# Editing a nanobody against a DUF6794 domain-containing protein

The target is a DUF6794 domain-containing protein from unclassified Xanthomonadaceae.

Target sequence: MTWPRNVDKAVKRLLETLSAEEQEKIRVIPEDDLAGLHFGLGLWIRNEFGLWRGNRALSDSMCKEIYCHPDDLSGRIIRATWYQLQQQPATPEVP

Starting nanobody, numbered sequentially along the chain: EVQLVESGGGLVRAGGSLRLSCAASLRTFSSKIKLLGWFRQDPGKEREFVAAILWRSDGTSYPDSVKGRFTISKDNARNAVYLQMNNLKPEDTAVYYCAVSKSFNILNLEENYWGQGTQVTVSS

Predicted complex (target, then binder):
């Protein structure tokens, strides 16, 4: 399976991989505590989404800076996923 | 239903090396396991994260305090996880615990299965 090429596809892929139980465990984490996921979920994201192996499409889709470290990029994906879980949508209502 | 047994601890001089092993029950390694890891604990303190490895692939993570000195590895066929500890320092003295998690949040300690621990003592 190919790497997701942007943050929206990365979030979708992550939600498809996580069970409903795993999603609920993430949903209930306070936003300020999401850094605790760095060594587990962040590790999985960095490894499976090629952030160390040249997935520049994904990196560029969420990095406006000159350089974003894969640790920071996986954190952005986690936060984006967490934000979507707070809204609990099947699809966005407003484009 | 998860049983973990650590071994390989002991007394070693600073600068030395140890290799810890953790054997897990064959019945416990299901498709739900996400992470294997090692933690350590000084008396009176909370368990400190040391290393994690993905169960289904080879990704690893470490805190800065041990990065470059410790290496986690696994043997899926034997349901085993290992910690190679090099260039040991007196501050590495602790009881080391093997951990298995069904959660991608290995720092959520209540969700981890634990061994009984093995003592590592590093003398100066």
């Amino acid at each position: 399976m190919t790497w997701p090429r942007n943050v929206d596809k990365a979030v979708k892929r992550l939600l498809e991989t996580l069970s409903a139980e795993e999603q609920e465990k993430i949903r209930v984490i306070p936003e300020d505590d999401l850094a605790g996921l760095h060594f587990g979920l962040g590790l999985w994201i960095r490894n499976e989404f090629g952030l160390w192996r040249g997935n520049r499409a994904l990196s560029d889709s969420m990095c406006k800076e000159i350089y974003c470290h894969p640790d920071d990029l996986s954190g952005r994906i986690i936060r984006a996923t967490w934000y979507q879980l707070q809204q609990q949508p099947a699809t966005p209502e407003v484009p | 239903e998860v049983q973990l047994v650590e071994s390989g601890g002991g007394l070693v001089r600073a600068g030395g090396s140890l290799r810890l092993s953790c054997a897990a029950s064959l019945r416990t390694f299901s498709s739900k396991i996400k992470l294997l890891g090692w933690f350590r604990q000084d008396p009176g303190k909370e368990r400190e994260f040391v290393a994690a490895i993905l169960w289904r692939s080879d990704g690893t993570s470490y805190p800065d305090s041990v990065k470059g000195r410790f290496t986690i590895s696994k043997d899926n066929a034997r349901n085993a996880v290992y910690l190679q500890m090099n260039n040991l320092k007196p501050e590495d003295t602790a009881v080391y615990y093997c951990a298995v998690s069904k959660s991608f949040n290995i720092l959520n300690l209540e969700e981890n299965y634990w061994g009984q621990g093995t003592q590592v003592t590093v003398s100066s």

All structures and effects on binding described here come from computation, and none is measured.

Step 1. With Leu35→Ile in CDR1 and Leu54→Tyr in CDR2, the nanobody is expected to be a much weaker binder than the starting design, which remains the running best. Leu35 originally rests on target Gly40, and Leu54 against target Leu43, Trp44 and Asn47. The variant cannot be placed reliably, so its contacts are unknown; either new shape might disturb a close fit.

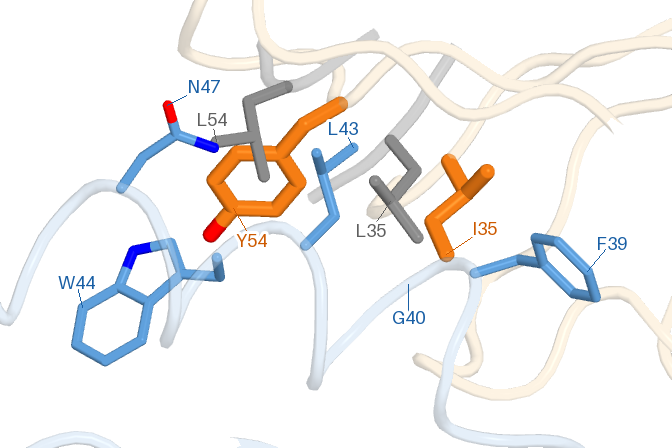
Leu35→Ile and Leu54→Tyr near target Gly40, Leu43, Trp44 and Asn47, with old side chains gray, new ones orange and target residues blue. Each close-up shows one of several predicted models, with close polar atoms joined by dashes; the text goes by what most predictions agree on, which may be fewer bonds.

Step 2. Pairing Leu35→Ile with Phe104→Leu in CDR3 gives what is expected to be a weaker binder, and neither edit is kept. Phe104 lies against target Leu18, Leu41 and Trp44, a hydrophobic patch that a smaller side chain may cover less well. Again no dependable complex emerges, and the shared Ile35 could be responsible.

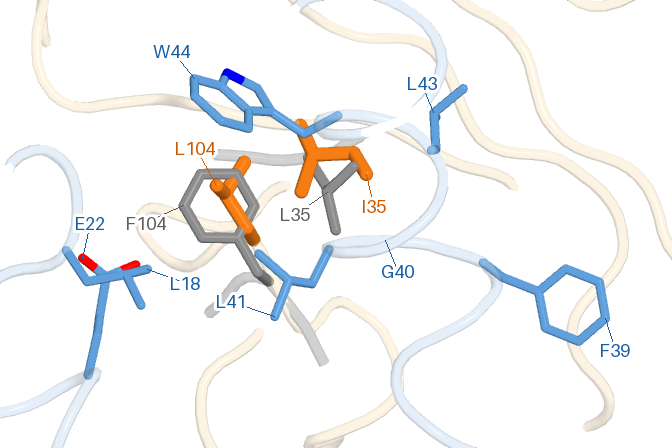
Phe104→Leu and Leu35→Ile near target Leu18, Gly40, Leu41 and Trp44.

Step 3. The CDR2 edits Gly59→Ala and Thr60→Ser are expected to make a stronger binder, which becomes the running best. Gly59 only grazes target Leu43 and Asn47, whereas alanine packs against both. Position 60 stays at the edge of Leu43, and binder Ser57 loses its hydrogen bond to target Glu48. The added methyl plausibly fills a small gap, although the edits are not tested separately.

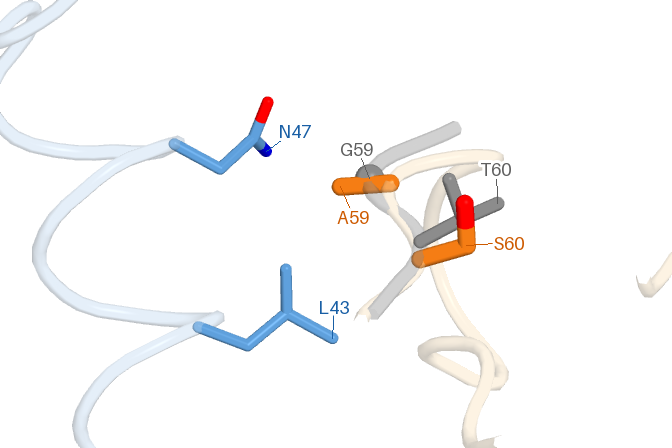
Gly59→Ala and Thr60→Ser beside target Leu43 and Asn47.

Step 4. A stronger binder is expected from Ser103→Thr and Asn108→Asp in CDR3, and both are carried forward. Neither old residue has a lasting contact with the target. Thr103 now brushes target Glu22, and Asp108 forms a salt bridge with target Lys25, already a partner of binder Glu111. The new charge pair may outweigh the lost salt bridge between binder Lys34 and Glu22.

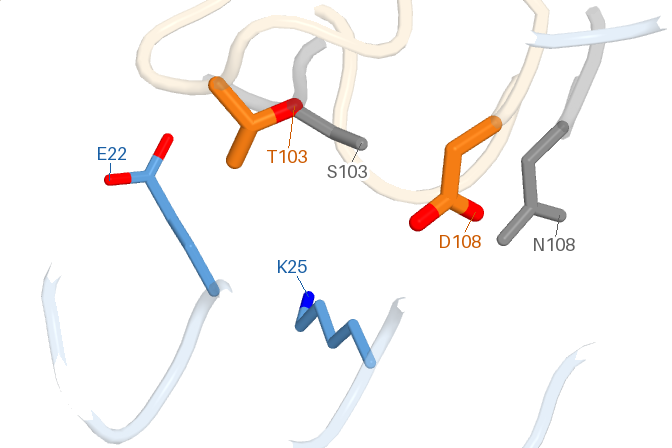
Ser103→Thr and Asn108→Asp with target Glu22 and Lys25.

Step 5. After Leu54→Asp and Ser57→Asn in CDR2, the design is expected to be a far weaker binder, so the running best stands. The variant has no trustworthy placement. Aspartate would bring charge to the hydrophobic face of target Leu43 and Trp44, and the longer asparagine might not reproduce Ser57's hydrogen bond to target Asn47.

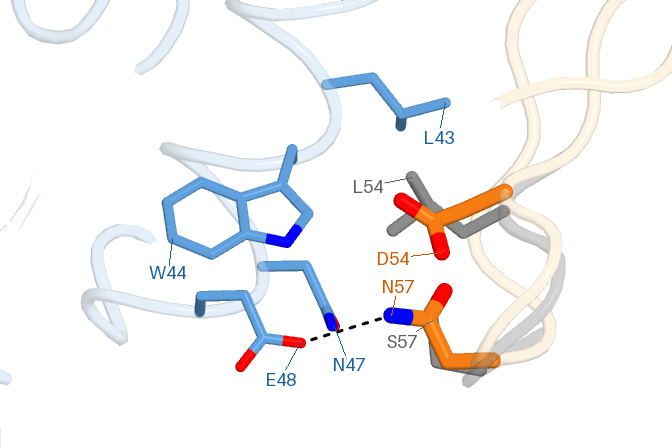
Leu54→Asp and Ser57→Asn near target Leu43, Trp44, Asn47 and Glu48.

Step 6. Ala52→Ser in CDR2 and Asn112→Leu in CDR3 yield an expected stronger binder and a new running best. Ala52 makes only glancing contact with target Phe39 and Leu43, while serine hydrogen-bonds to the Phe39 backbone. Binder Ile106 also settles against Phe39. Position 112 has no persistent target contact in either form, so the hydroxyl is the likelier, though unproven, source of the gain.

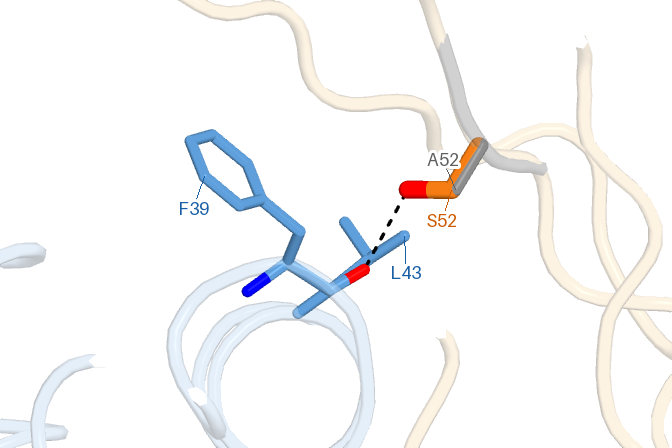
Ala52→Ser beside target Phe39 and Leu43.

Step 7. With Thr103→Ile and Phe104→Trp, the nanobody is expected to bind about as well as the running best, which is retained. Thr103 by now packs against target Glu22, whereas isoleucine merely skims target Lys25. Tryptophan loses Phe104's backbone hydrogen bond to Glu22 but preserves the packing on target Leu41 and Trp44 and the main-chain hydrogen bond with Leu41. This patch appears to accept a larger aromatic ring.

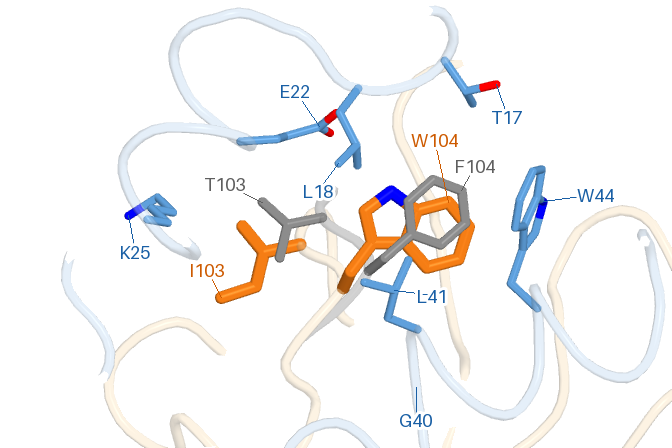
Phe104→Trp and Thr103→Ile near target Glu22, Lys25, Leu41 and Trp44.

Step 8. Combining Phe104→Leu with Leu107→Ile is expected to produce a much weaker binder, and both are dropped. Leu104 still contacts target Leu41 and Trp44 but lacks the backbone hydrogen bond to Glu22. Ile107 adds target Ile29 and Leu37 to the existing Gly36 contact, and binder Ser61 gains a hydrogen bond to target Arg46, yet Asp108 loses its bridge to Lys25. Since the tryptophan variant tolerates losing the Glu22 bond, the missing ring or salt bridge is the more plausible cause.

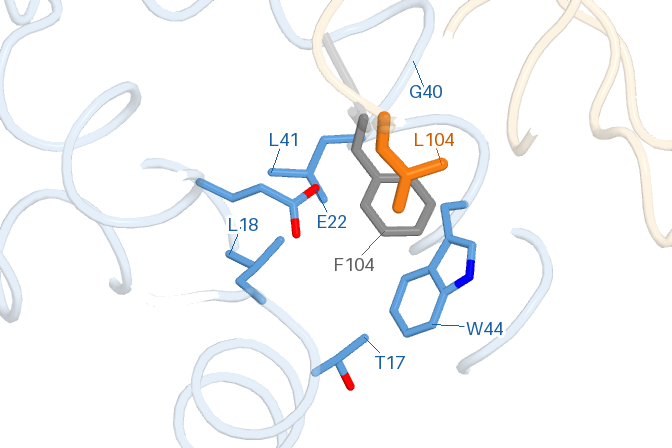
Phe104→Leu near target Leu18, Glu22, Leu41 and Trp44.

Step 9. The variant carrying Leu54→Glu and Ser57→Arg is expected to be a far weaker binder and is set aside. Its position on the target is uncertain. Glutamate is probably a poor substitute for leucine against target Leu43 and Trp44, and arginine is much bulkier than the serine that bonds to Asn47.

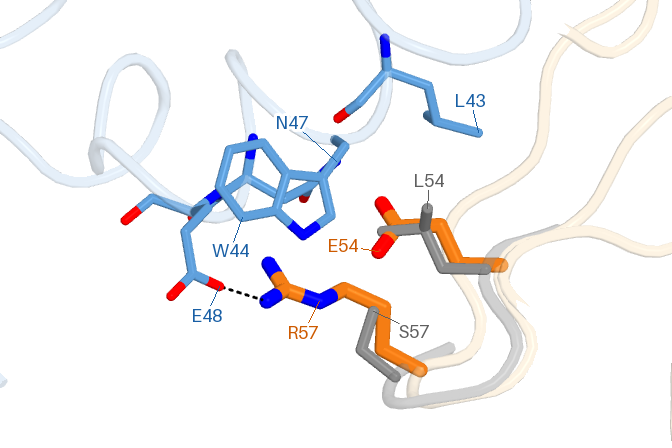
Leu54→Glu and Ser57→Arg near target Leu43, Trp44, Asn47 and Glu48.

Step 10. Thr103→Asp and Ile106→Phe lead to an expected weaker binder, leaving the running best unchanged. Asp103 bridges to target Lys25 but also lies against the like-charged Glu22, and Phe106 gives up isoleucine's packing on target Phe39. Elsewhere, binder Lys34 regains its bridge to Glu22, and Leu107 trades target Gly36 for Ile29 and Leu37. Repulsion and lost packing may together exceed these gains.

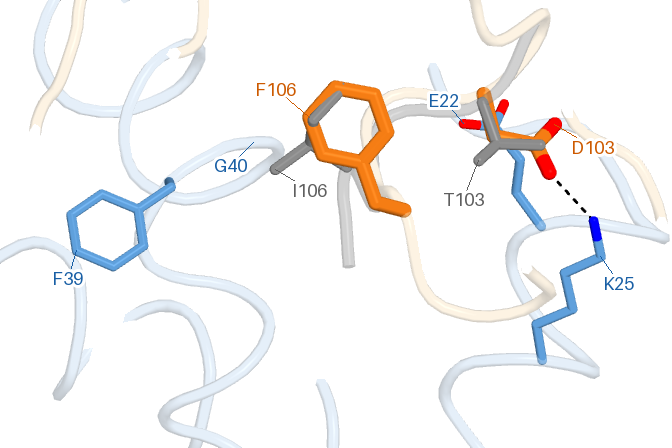
Thr103→Asp and Ile106→Phe with target Glu22, Lys25 and Phe39.

Step 11. A much weaker binder is expected with Leu54→Met and Leu107→Pro, and neither is adopted. No reliable complex is obtained. Methionine is hydrophobic but may not match leucine's branched fit against target Leu43 and Trp44. Proline could equally distort CDR3 where Leu107 meets target Gly36.

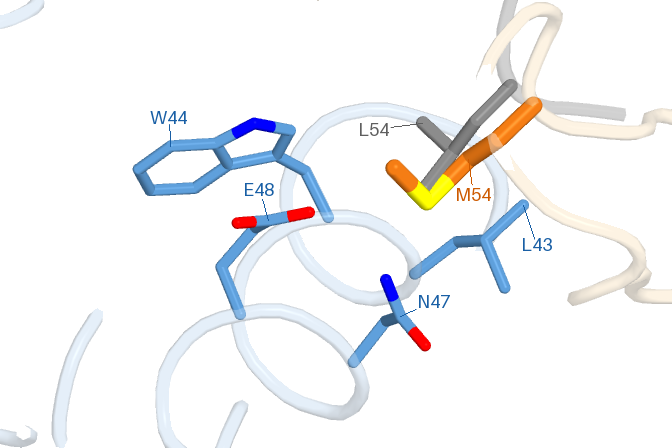
Leu54→Met near target Leu43, Trp44, Asn47 and Glu48.

Step 12. Ser30→Asp in CDR1 and Glu110→Pro in CDR3 leave the expected binding essentially unchanged, and the running best stays. Neither position holds a consistent contact with the target before or after, which probably explains why such different chemistry is tolerated.

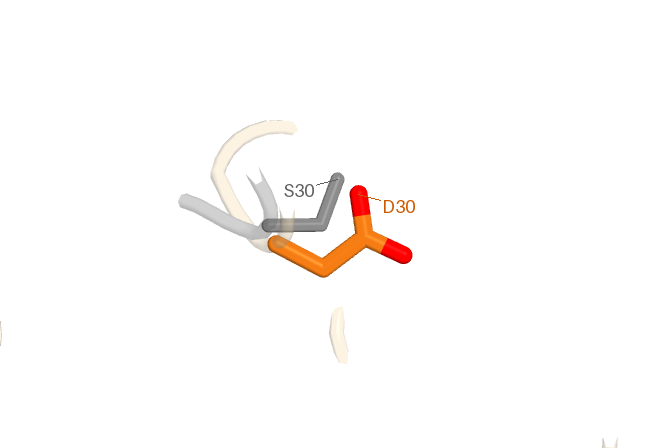
Ser30→Asp, with no target residue near enough to be drawn.

Step 13. With Leu35→Tyr and Asp108→Val, the design is expected to be a far weaker binder and is discarded. The complex cannot be modelled with confidence. Tyrosine may fit poorly where leucine lies on target Gly40, and valine cannot replace the salt bridge to target Lys25.

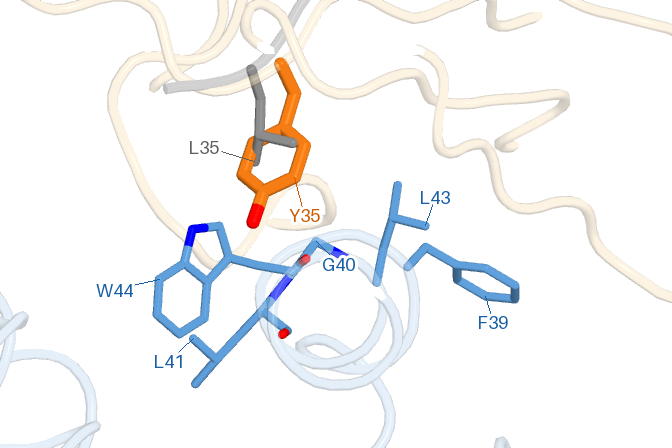
Leu35→Tyr near target Phe39, Gly40 and Leu41.

Step 14. The CDR2 pair Ser60→Asn and Ser61→Asn is expected to be neither a stronger nor a weaker binder, and the serines are retained. Position 60 remains marginal to target Leu43. Asn61 keeps serine's hydrogen bond to the target Phe39 backbone and its packing on Leu43, while adding packing on Phe39 and a hydrogen bond to Arg46. The contacts do not explain why these additions bring no gain.

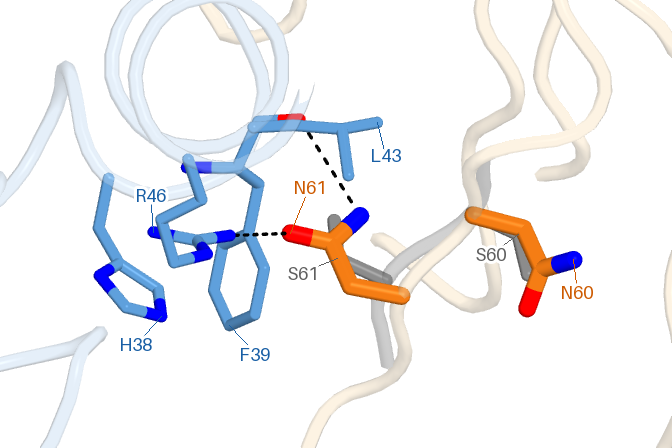
Ser60→Asn and Ser61→Asn near target Phe39, Leu43 and Arg46.

Step 15. Ala59→Pro with Ser60→Glu is expected to give a much weaker binder, so the running best holds. Proline packs on target Leu43 and Asn47 as alanine does, and position 60 still only grazes Leu43. However, binder Leu54 loses contact with Asn47, and Phe104 loses its backbone hydrogen bond to target Glu22. The ring or the new charge may shift how the nanobody sits.

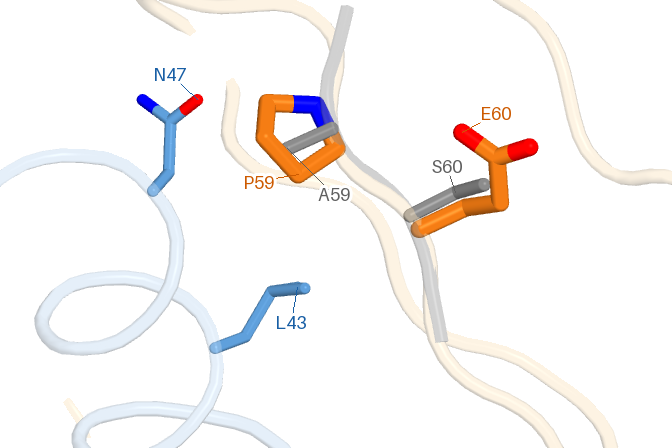
Ala59→Pro and Ser60→Glu beside target Leu43 and Asn47.

Step 16. From Ala59→Val and Ser60→Arg, a far weaker binder is expected, and the edits are not kept. Both positions retain their contacts, but binder Ser57 loses its hydrogen bond to target Asn47. As in step 15, a larger residue 59 may crowd its neighbours around Asn47, although both variants also place a charge at 60.

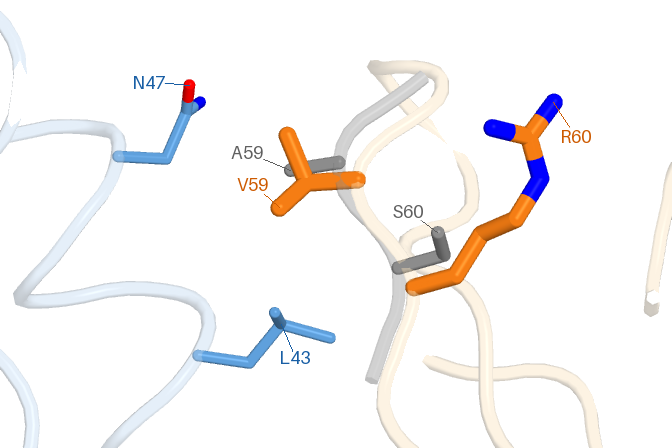
Ala59→Val and Ser60→Arg beside target Leu43 and Asn47.

The best design overall is that of step 6, which combines Ala52→Ser, Gly59→Ala, Thr60→Ser, Ser103→Thr, Asn108→Asp and Asn112→Leu. Its interface is modelled with confidence, and it is expected to be a much stronger binder than the starting nanobody.

Final sequence: EVQLVESGGGLVRAGGSLRLSCAASLRTFSSKIKLLGWFRQDPGKEREFVASILWRSDASSYPDSVKGRFTISKDNARNAVYLQMNNLKPEDTAVYYCAVSKTFNILDLEELYWGQGTQVTVSS

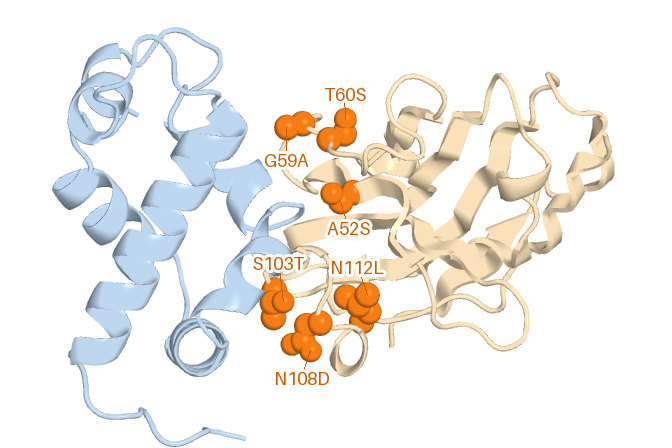
The whole final complex, with the target pale blue, the binder pale orange and side chains that differ from the start as orange spheres.

The predictions favor hydrophobic cover for the target surface from Gly36 to Trp44. Binder Leu54 lies on Leu43 and Trp44, an aromatic residue at 104 on Leu41 and Trp44, Leu35 on Gly40, Leu107 on Gly36, and Phe49 and Ile106 on Phe39. Around this core they favor small residues: alanine at 59, serine at 57 for target Asn47, and hydrogen-bond donors at 52 and 61 for the Phe39 backbone. Target Lys25 is suited by acidic residues at 108 and 111, and target Glu22 by an uncharged neighbour at 103.

Because every edit is made in a pair, the cautions are inferences. The predictions argue against replacing Leu35 or Leu54, even with other hydrophobic residues, and against removing the ring at 104 or the charge at 108. They also disfavor enlarging 57, 59 or 106, charging 60, and placing an acid beside target Glu22.